# Reading a nanobody interface, substitution by substitution

The target is a ribonuclease P protein component from an Actinomycetota bacterium.

Target sequence: MLARDQRLHPRSRVRSTIRHGRRVRSGPIVVHYVPDLARPRAAVVVGRGFGGAVQRHRRQRQVRHALADVWDRLPGGSYVVRALPADATYQELTHSLEAAVSRL

Starting nanobody, numbered sequentially along the chain: QVQLQESGGGLVQAGGSLRLSCTASGRISDIYSMGWFRQAPGKEREFVATVNLILGDRDYADSVKGRFTISRDNAKNTVYLQMNSLKPEDTAVYYCAALEVSSESVINLLNYWGQGTQVTVSS

This is the structural model for those sequences.
Amino acid sequence: MLARDQRLHPRSRVRSTIRHGRRVRSGPIVVHYVPDLARPRAAVVVGRGFGGAVQRHRRQRQVRHALADVWDRLPGGSYVVRALPADATYQELTHSLEAAVSRL
Amino acid sequence: QVQLQESGGGLVQAGGSLRLSCTASGRISDIYSMGWFRQAPGKEREFVATVNLILGDRDYADSVKGRFTISRDNAKNTVYLQMNSLKPEDTAVYYCAALEVSSESVINLLNYWGQGTQVTVSS
Repeated sequence: MLARDQRLHPRSRVRSTIRHGRRVRSGPIVVHYVPDLARPRAAVVVGRGFGGAVQRHRRQRQVRHALADVWDRLPGGSYVVRALPADATYQELTHSLEAAVSRL
Repeated sequence: QVQLQESGGGLVQAGGSLRLSCTASGRISDIYSMGWFRQAPGKEREFVATVNLILGDRDYADSVKGRFTISRDNAKNTVYLQMNSLKPEDTAVYYCAALEVSSESVINLLNYWGQGTQVTVSS
């Protein structure tokens, strides 16, 4: 789970990061990243095409948990992580997120 | 490369104010962020404040929020740190930092550091 000071807000910063960030796709994950000297902050986005509200909420929680696992390895800056509508186990999500981060 | 020059450090009484400045020169077109870190004796260098030159956002360490303000003058490639309500705990060497981002096929991040300026806050 991401702490409050790890979350990217407000919504305008999320939109700016999507608009201006480097975009890296890794399997079911797309990462948008704007480098900064500041500590990392992240937002998670799950699209409506993924399924119903319960499935989207579960996927958001999975991605946030995966982000927590890699947090200490993230370079500073703003992150938006989008979960694409695809089936993936938690292990596949974590691997894809790690692969995306290594390619930043 | 990029060179950073700090100024404005010194000795000040608790409750006082100082303003640090840092000017960047050289190949500055790829600088995405500038900011300030500090290092007190016997401690690790810690983040103080940054301004993102792409997004315009500013960020601060919790210990300085409400007391310090970072600002920039793009025409002069200069960032400032206005330090108000100074405490003895703010005593440190303050380093200007700049983040260069390579725009090639793979992001490459490179930090540049100034030589530092001493800030001493007496009680």

All structures and outcomes here are computed predictions, not laboratory measurements.

## Round 1: S105Q

Does S105Q improve the binder? It appears not; predicted binding stays about level with the starting design, our first reference. This CDR3 position hydrogen-bonds to target R22 through its backbone, which glutamine can do as readily as serine.

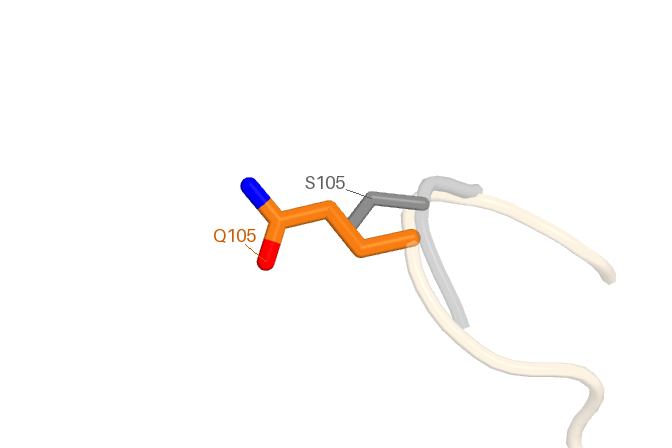
S105Q, in the close-up colours of gray for old side chains, orange for new and blue for target residues, though none lies near enough to draw here. These views use one predicted model apiece and draw its polar contacts as dashes; the discussion ignores those that don't recur across predictions.

## Round 2: S33I and D57Y

Do S33I and D57Y tighten or loosen binding? Neither, the model suggests. In CDR1, isoleucine still rests against target D36 and L37 but loses serine's hydrogen bonds. In CDR2, tyrosine trades a salt bridge with target R13 for a hydrogen bond to target S16, while binder D59 picks up R13. Gains and losses may cancel.

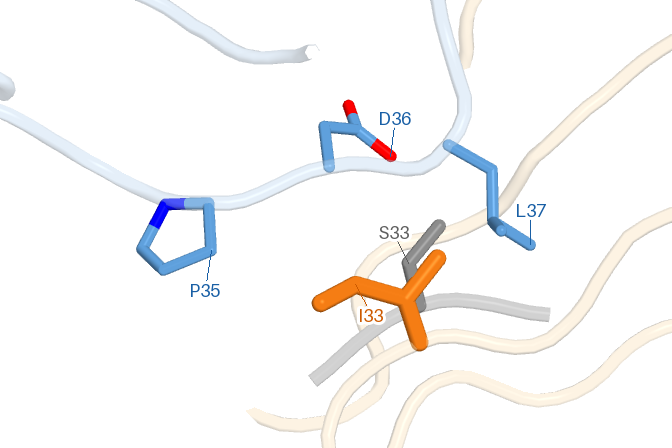
S33I with target P35, D36 and L37.

## Round 3: E104P and S105T

True or false: E104P with S105T would favor binding. False; predicted binding hardly moves. Binder E104 only grazes target R22, whereas proline hydrogen-bonds to it through the backbone. Threonine preserves the backbone bond at 105, again suggesting some freedom in that side chain.

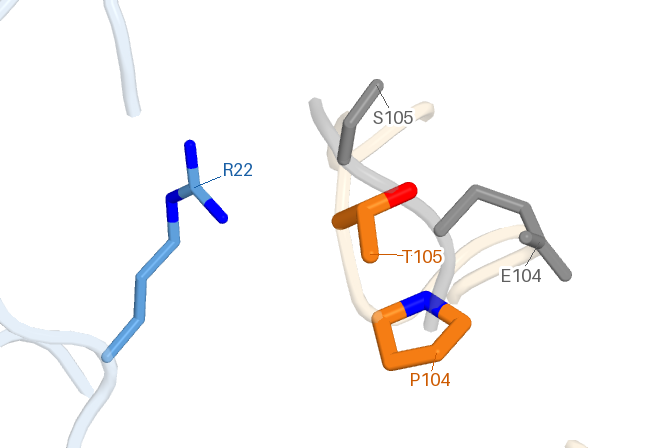
E104P and S105T with target R22.

## Round 4: N52D and D59E

Is the binder improved by N52D and D59E? It appears not; predicted binding is far worse, with no reliable pose. In CDR2, N52 hydrogen-bonds to target D36 and the backbone of P35, while D59 pairs with target R41. Aspartate at 52 cannot donate those bonds and would put negative charge beside D36. That is a plausible cause, though D59E may contribute.

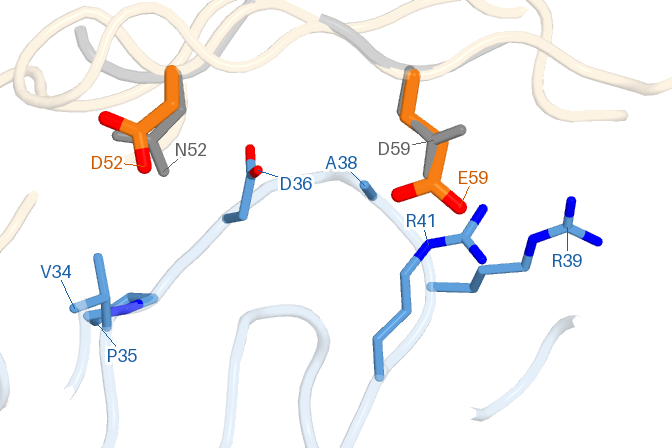
N52D and D59E laid onto the reference pose, with target P35, D36, R41 and neighbours.

## Round 5: L55I and I107G

Does the variant with L55I and I107G bind more tightly or more loosely? Neither; it is expected to bind about as well. CDR2's L55 touches target S16, H20 and V34, while isoleucine keeps only H20. In CDR3, glycine gives up packing against target R22, Y33 and L104 but forms a backbone-to-backbone hydrogen bond with L104, which may partly compensate.

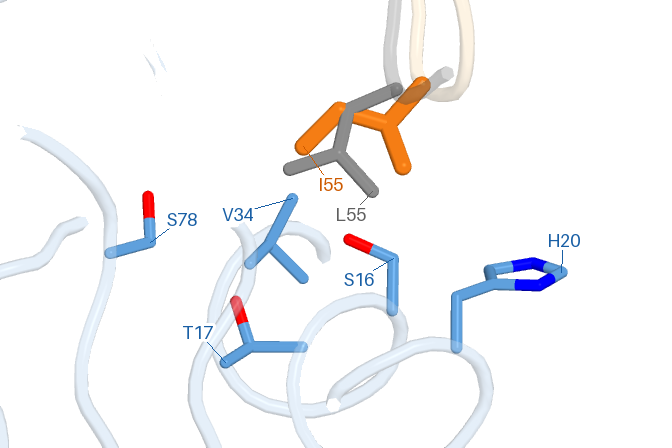
L55I with target S16, H20, V34 and neighbours.

## Round 6: A97P and N111Q

True or false: A97P with N111Q would favor binding. False; the prediction is essentially unchanged. At the base of CDR3, proline meets target L37 as alanine does, and glutamine reaches that leucine more fully than asparagine. A polar amide may simply offer little to a hydrophobic partner.

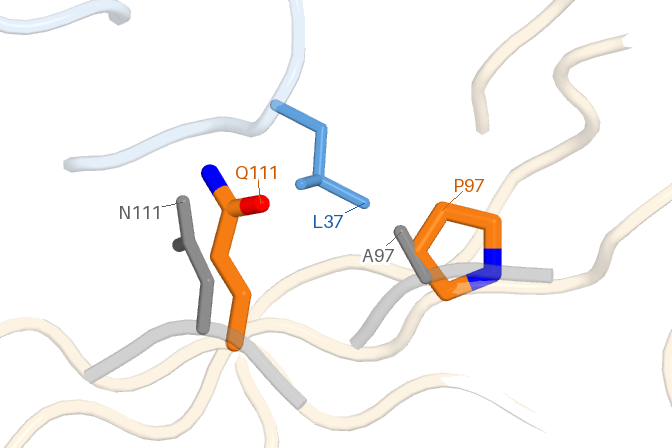
A97P and N111Q with target L37.

## Round 7: I54V and A98P

Do I54V and A98P improve the binder? Apparently not; predicted binding falls sharply, and the model cannot place the nanobody confidently. CDR2's I54 has no consistent target contact and CDR3's A98 only brushes target L37, so contacts explain little. Proline, lacking a backbone NH, might distort the start of CDR3, but neither substitution is tested alone.

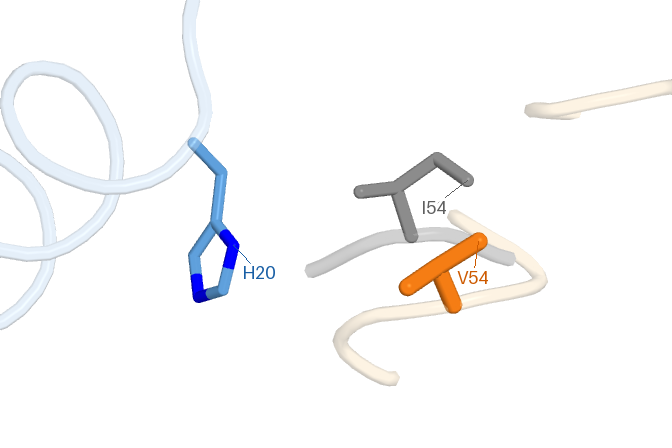
I54V laid onto the reference pose, with target H20.

## Round 8: S33R

Does S33R make binding tighter or looser? Much looser, by prediction, and no dependable pose emerges. Binder S33 nestles against target D36 and L37, hydrogen-bonding to both. Arginine might seem a natural partner for aspartate, but its long, charged side chain probably cannot fit here.

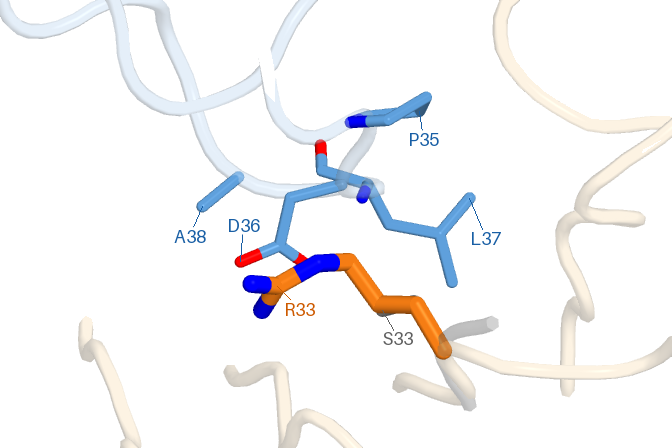
S33R laid onto the reference pose, with target P35, D36, L37 and A38.

## Round 9: I107L and N111Y

True or false: I107L with N111Y would favor binding. True, the model says, and this variant becomes the reference. Leucine keeps isoleucine's contacts with target R22, Y33 and L104, adding P35 and a backbone hydrogen bond with L104. Tyrosine packs against target L37, which asparagine scarcely reaches. Both plausibly improve the fit to a largely hydrophobic surface, and the credit cannot be divided.

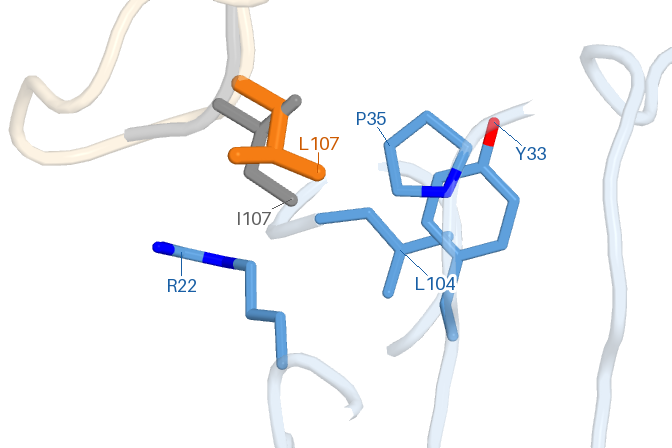
I107L with target R22, Y33, P35 and L104.

## Round 10: Y32I

Is the binder improved by Y32I? It appears not; predicted binding worsens. Both side chains touch target P35, but with isoleucine in CDR1, binder T50 loses its hydrogen bond to target D36, N52 loses its bond to P35, and S33 no longer packs against D36. The aromatic ring may help hold these neighbours in position.

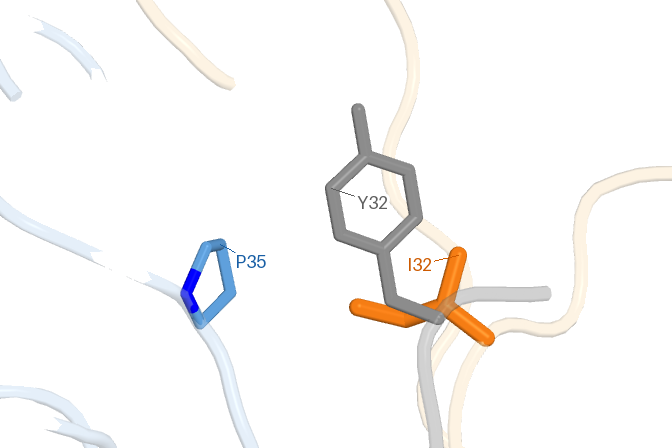
Y32I with target P35.

## Round 11: D57N and L99P

Do D57N and L99P tighten or loosen the reference's grip? Neither; modelled binding is about the same. Asparagine stays against target R13 without the salt bridge. In CDR3, proline retains leucine's contacts with target P35, D36 and L37. Elsewhere, binder F47 and T50 gain L37 while S105 loses its bond to target R22, a reshuffle with no clear benefit.

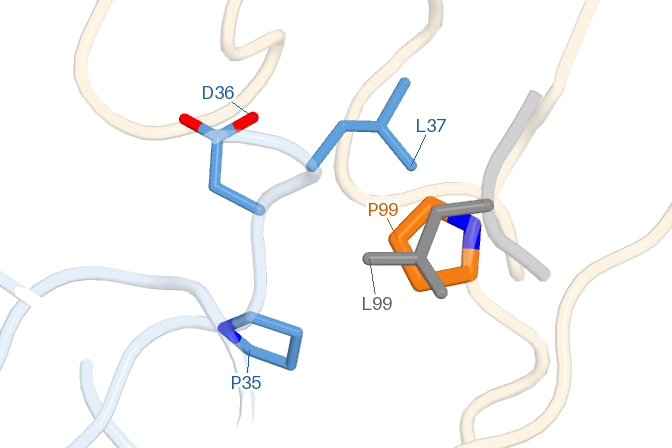
L99P with target P35, D36 and L37.

## Round 12: S33R

True or false: S33R would favor binding now that the reference carries L107 and Y111. False; predicted binding is again far worse, without a trustworthy pose. Serine's close fit to target D36 and L37 is lost, and the repeat supports the idea that arginine lacks room.

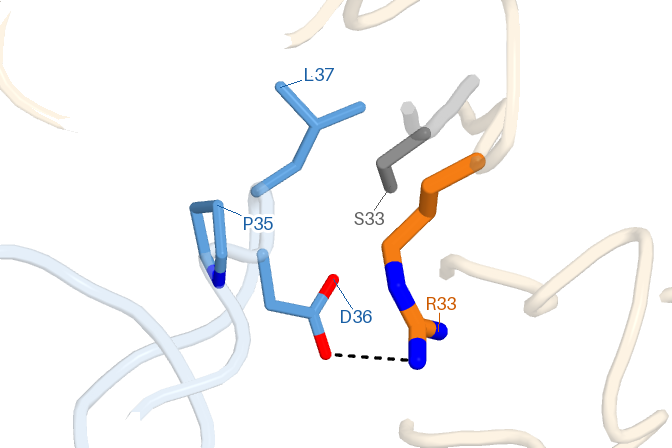
S33R laid onto the reference pose, with target P35, D36 and L37.

## Round 13: L99P and L107M

Do L99P and L107M improve the binder? It appears not; predicted binding drops steeply. Methionine leaves leucine's site among target R22, Y33, P35 and L104 for target V101 and S102. Binder P99 and L109 both lose target P35, and S105 loses R22. Since L99P is tolerated in round 11, methionine or the combination seems likelier to be dislodging CDR3.

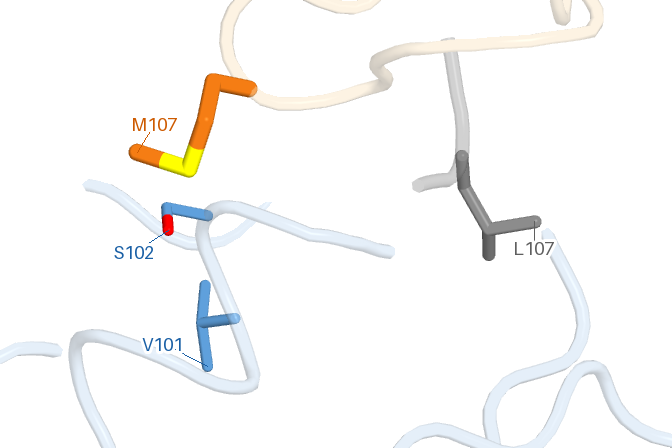
L107M with target V101 and S102, the old binder laid onto the new pose.

## Round 14: D57T

Does the D57T variant bind more tightly or more loosely? More tightly, according to the prediction, so it is the new reference. Threonine remains against target R13 and gives up the salt bridge, which binder D59 takes over despite nearing the like charge of target D36. One acid may be enough for R13. The same handover brings no net gain in round 2, however, so contacts only partly explain the result.

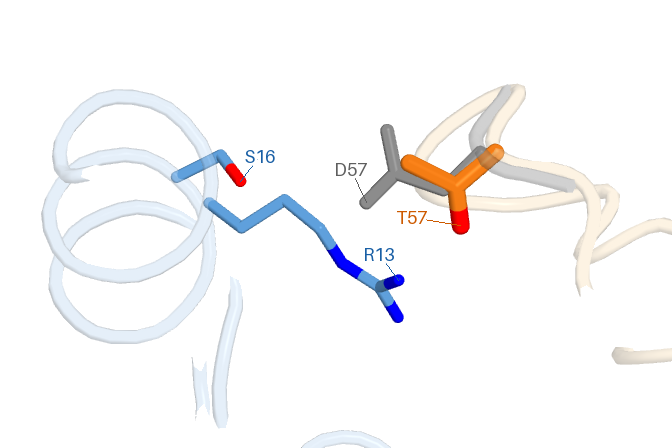
D57T with target R13 and S16.

## Round 15: L109W

True or false: L109W would favor binding. False; it is predicted to weaken binding greatly. Tryptophan keeps this CDR3 leucine's contacts with target P35 and P75 and adds Y33. Yet binder S105 loses its bond to target R22, and D59 its salt bridge with R13. The bulky ring probably shifts the whole binder.

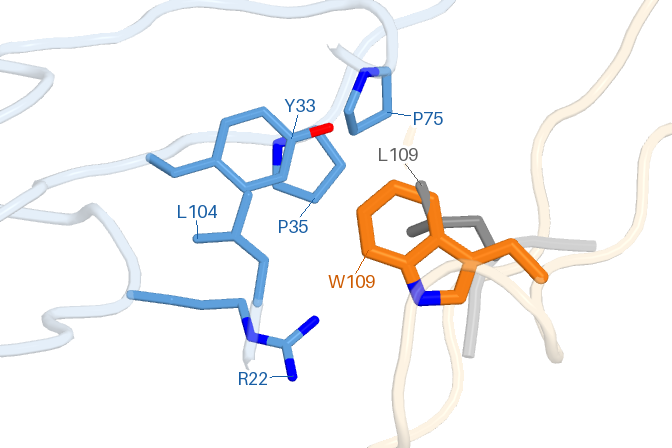
L109W with target Y33, P35, P75 and neighbours.

## Round 16: S33A and E100A

Is the binder improved by S33A and E100A? It appears so; predicted binding strengthens, and both are kept. Alanine at 33 still packs against target D36 and L37, without serine's hydrogen bond to D36. CDR3 position 100 has no lasting target contact before or after. A small nonpolar group may suit position 33, or removing a charge may help; the contacts do not settle it.

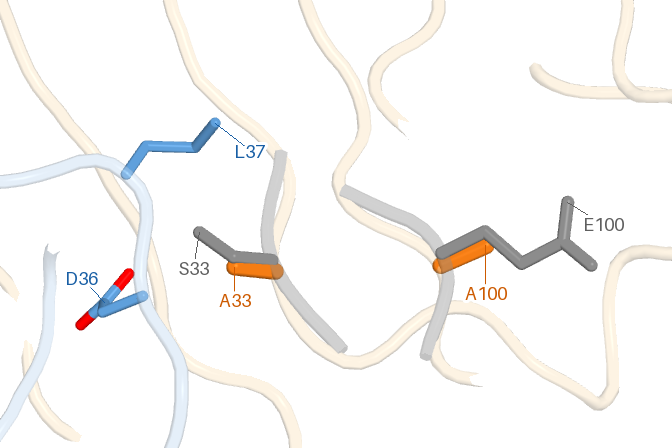
S33A and E100A with target D36 and L37.

## What this target wants

The best design carries S33A, D57T, E100A, I107L and N111Y. It is predicted to bind far better than the starting nanobody, with a confidently modelled interface.

Final sequence: QVQLQESGGGLVQAGGSLRLSCTASGRISDIYAMGWFRQAPGKEREFVATVNLILGTRDYADSVKGRFTISRDNAKNTVYLQMNSLKPEDTAVYYCAALAVSSESVLNLLYYWGQGTQVTVSS

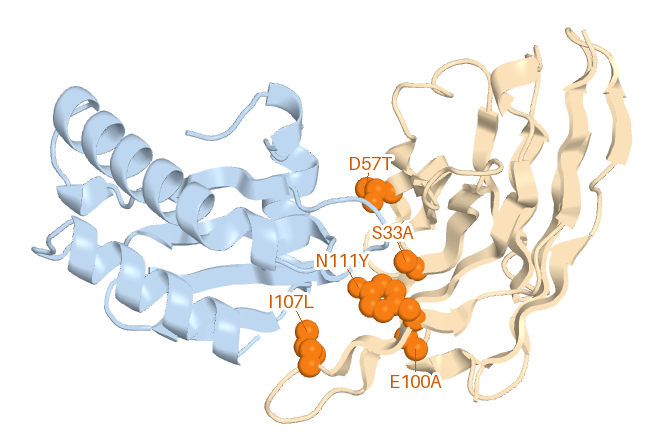
The final complex, with the target pale blue, the binder pale orange and side chains that differ from the start as orange spheres.

The predictions favor a binder that wraps the target's P35, D36 and L37. Nonpolar and aromatic side chains surround the two hydrophobic residues: binder Y32, L99, V101 and L109 meet P35, while A33, A97, L99, Y111 and framework F37 and F47 meet L37. Between them, D36 takes hydrogen bonds from the neutral donors T50 and N52.

At the edges, the favored design sets binder L107 against target R22, Y33 and L104, and I54 and L55 against target H20 and V34. Target R13 gets threonine at binder position 57 and a salt bridge from D59. Position 105 works through its backbone and tolerates several polar side chains.

The predictions favor keeping position 33 small, 32 aromatic and 109 a leucine, and argue against arginine, isoleucine and tryptophan there, respectively. Aspartate at 52, proline at 98 and methionine at 107 also deserve caution, though each is seen only alongside another substitution.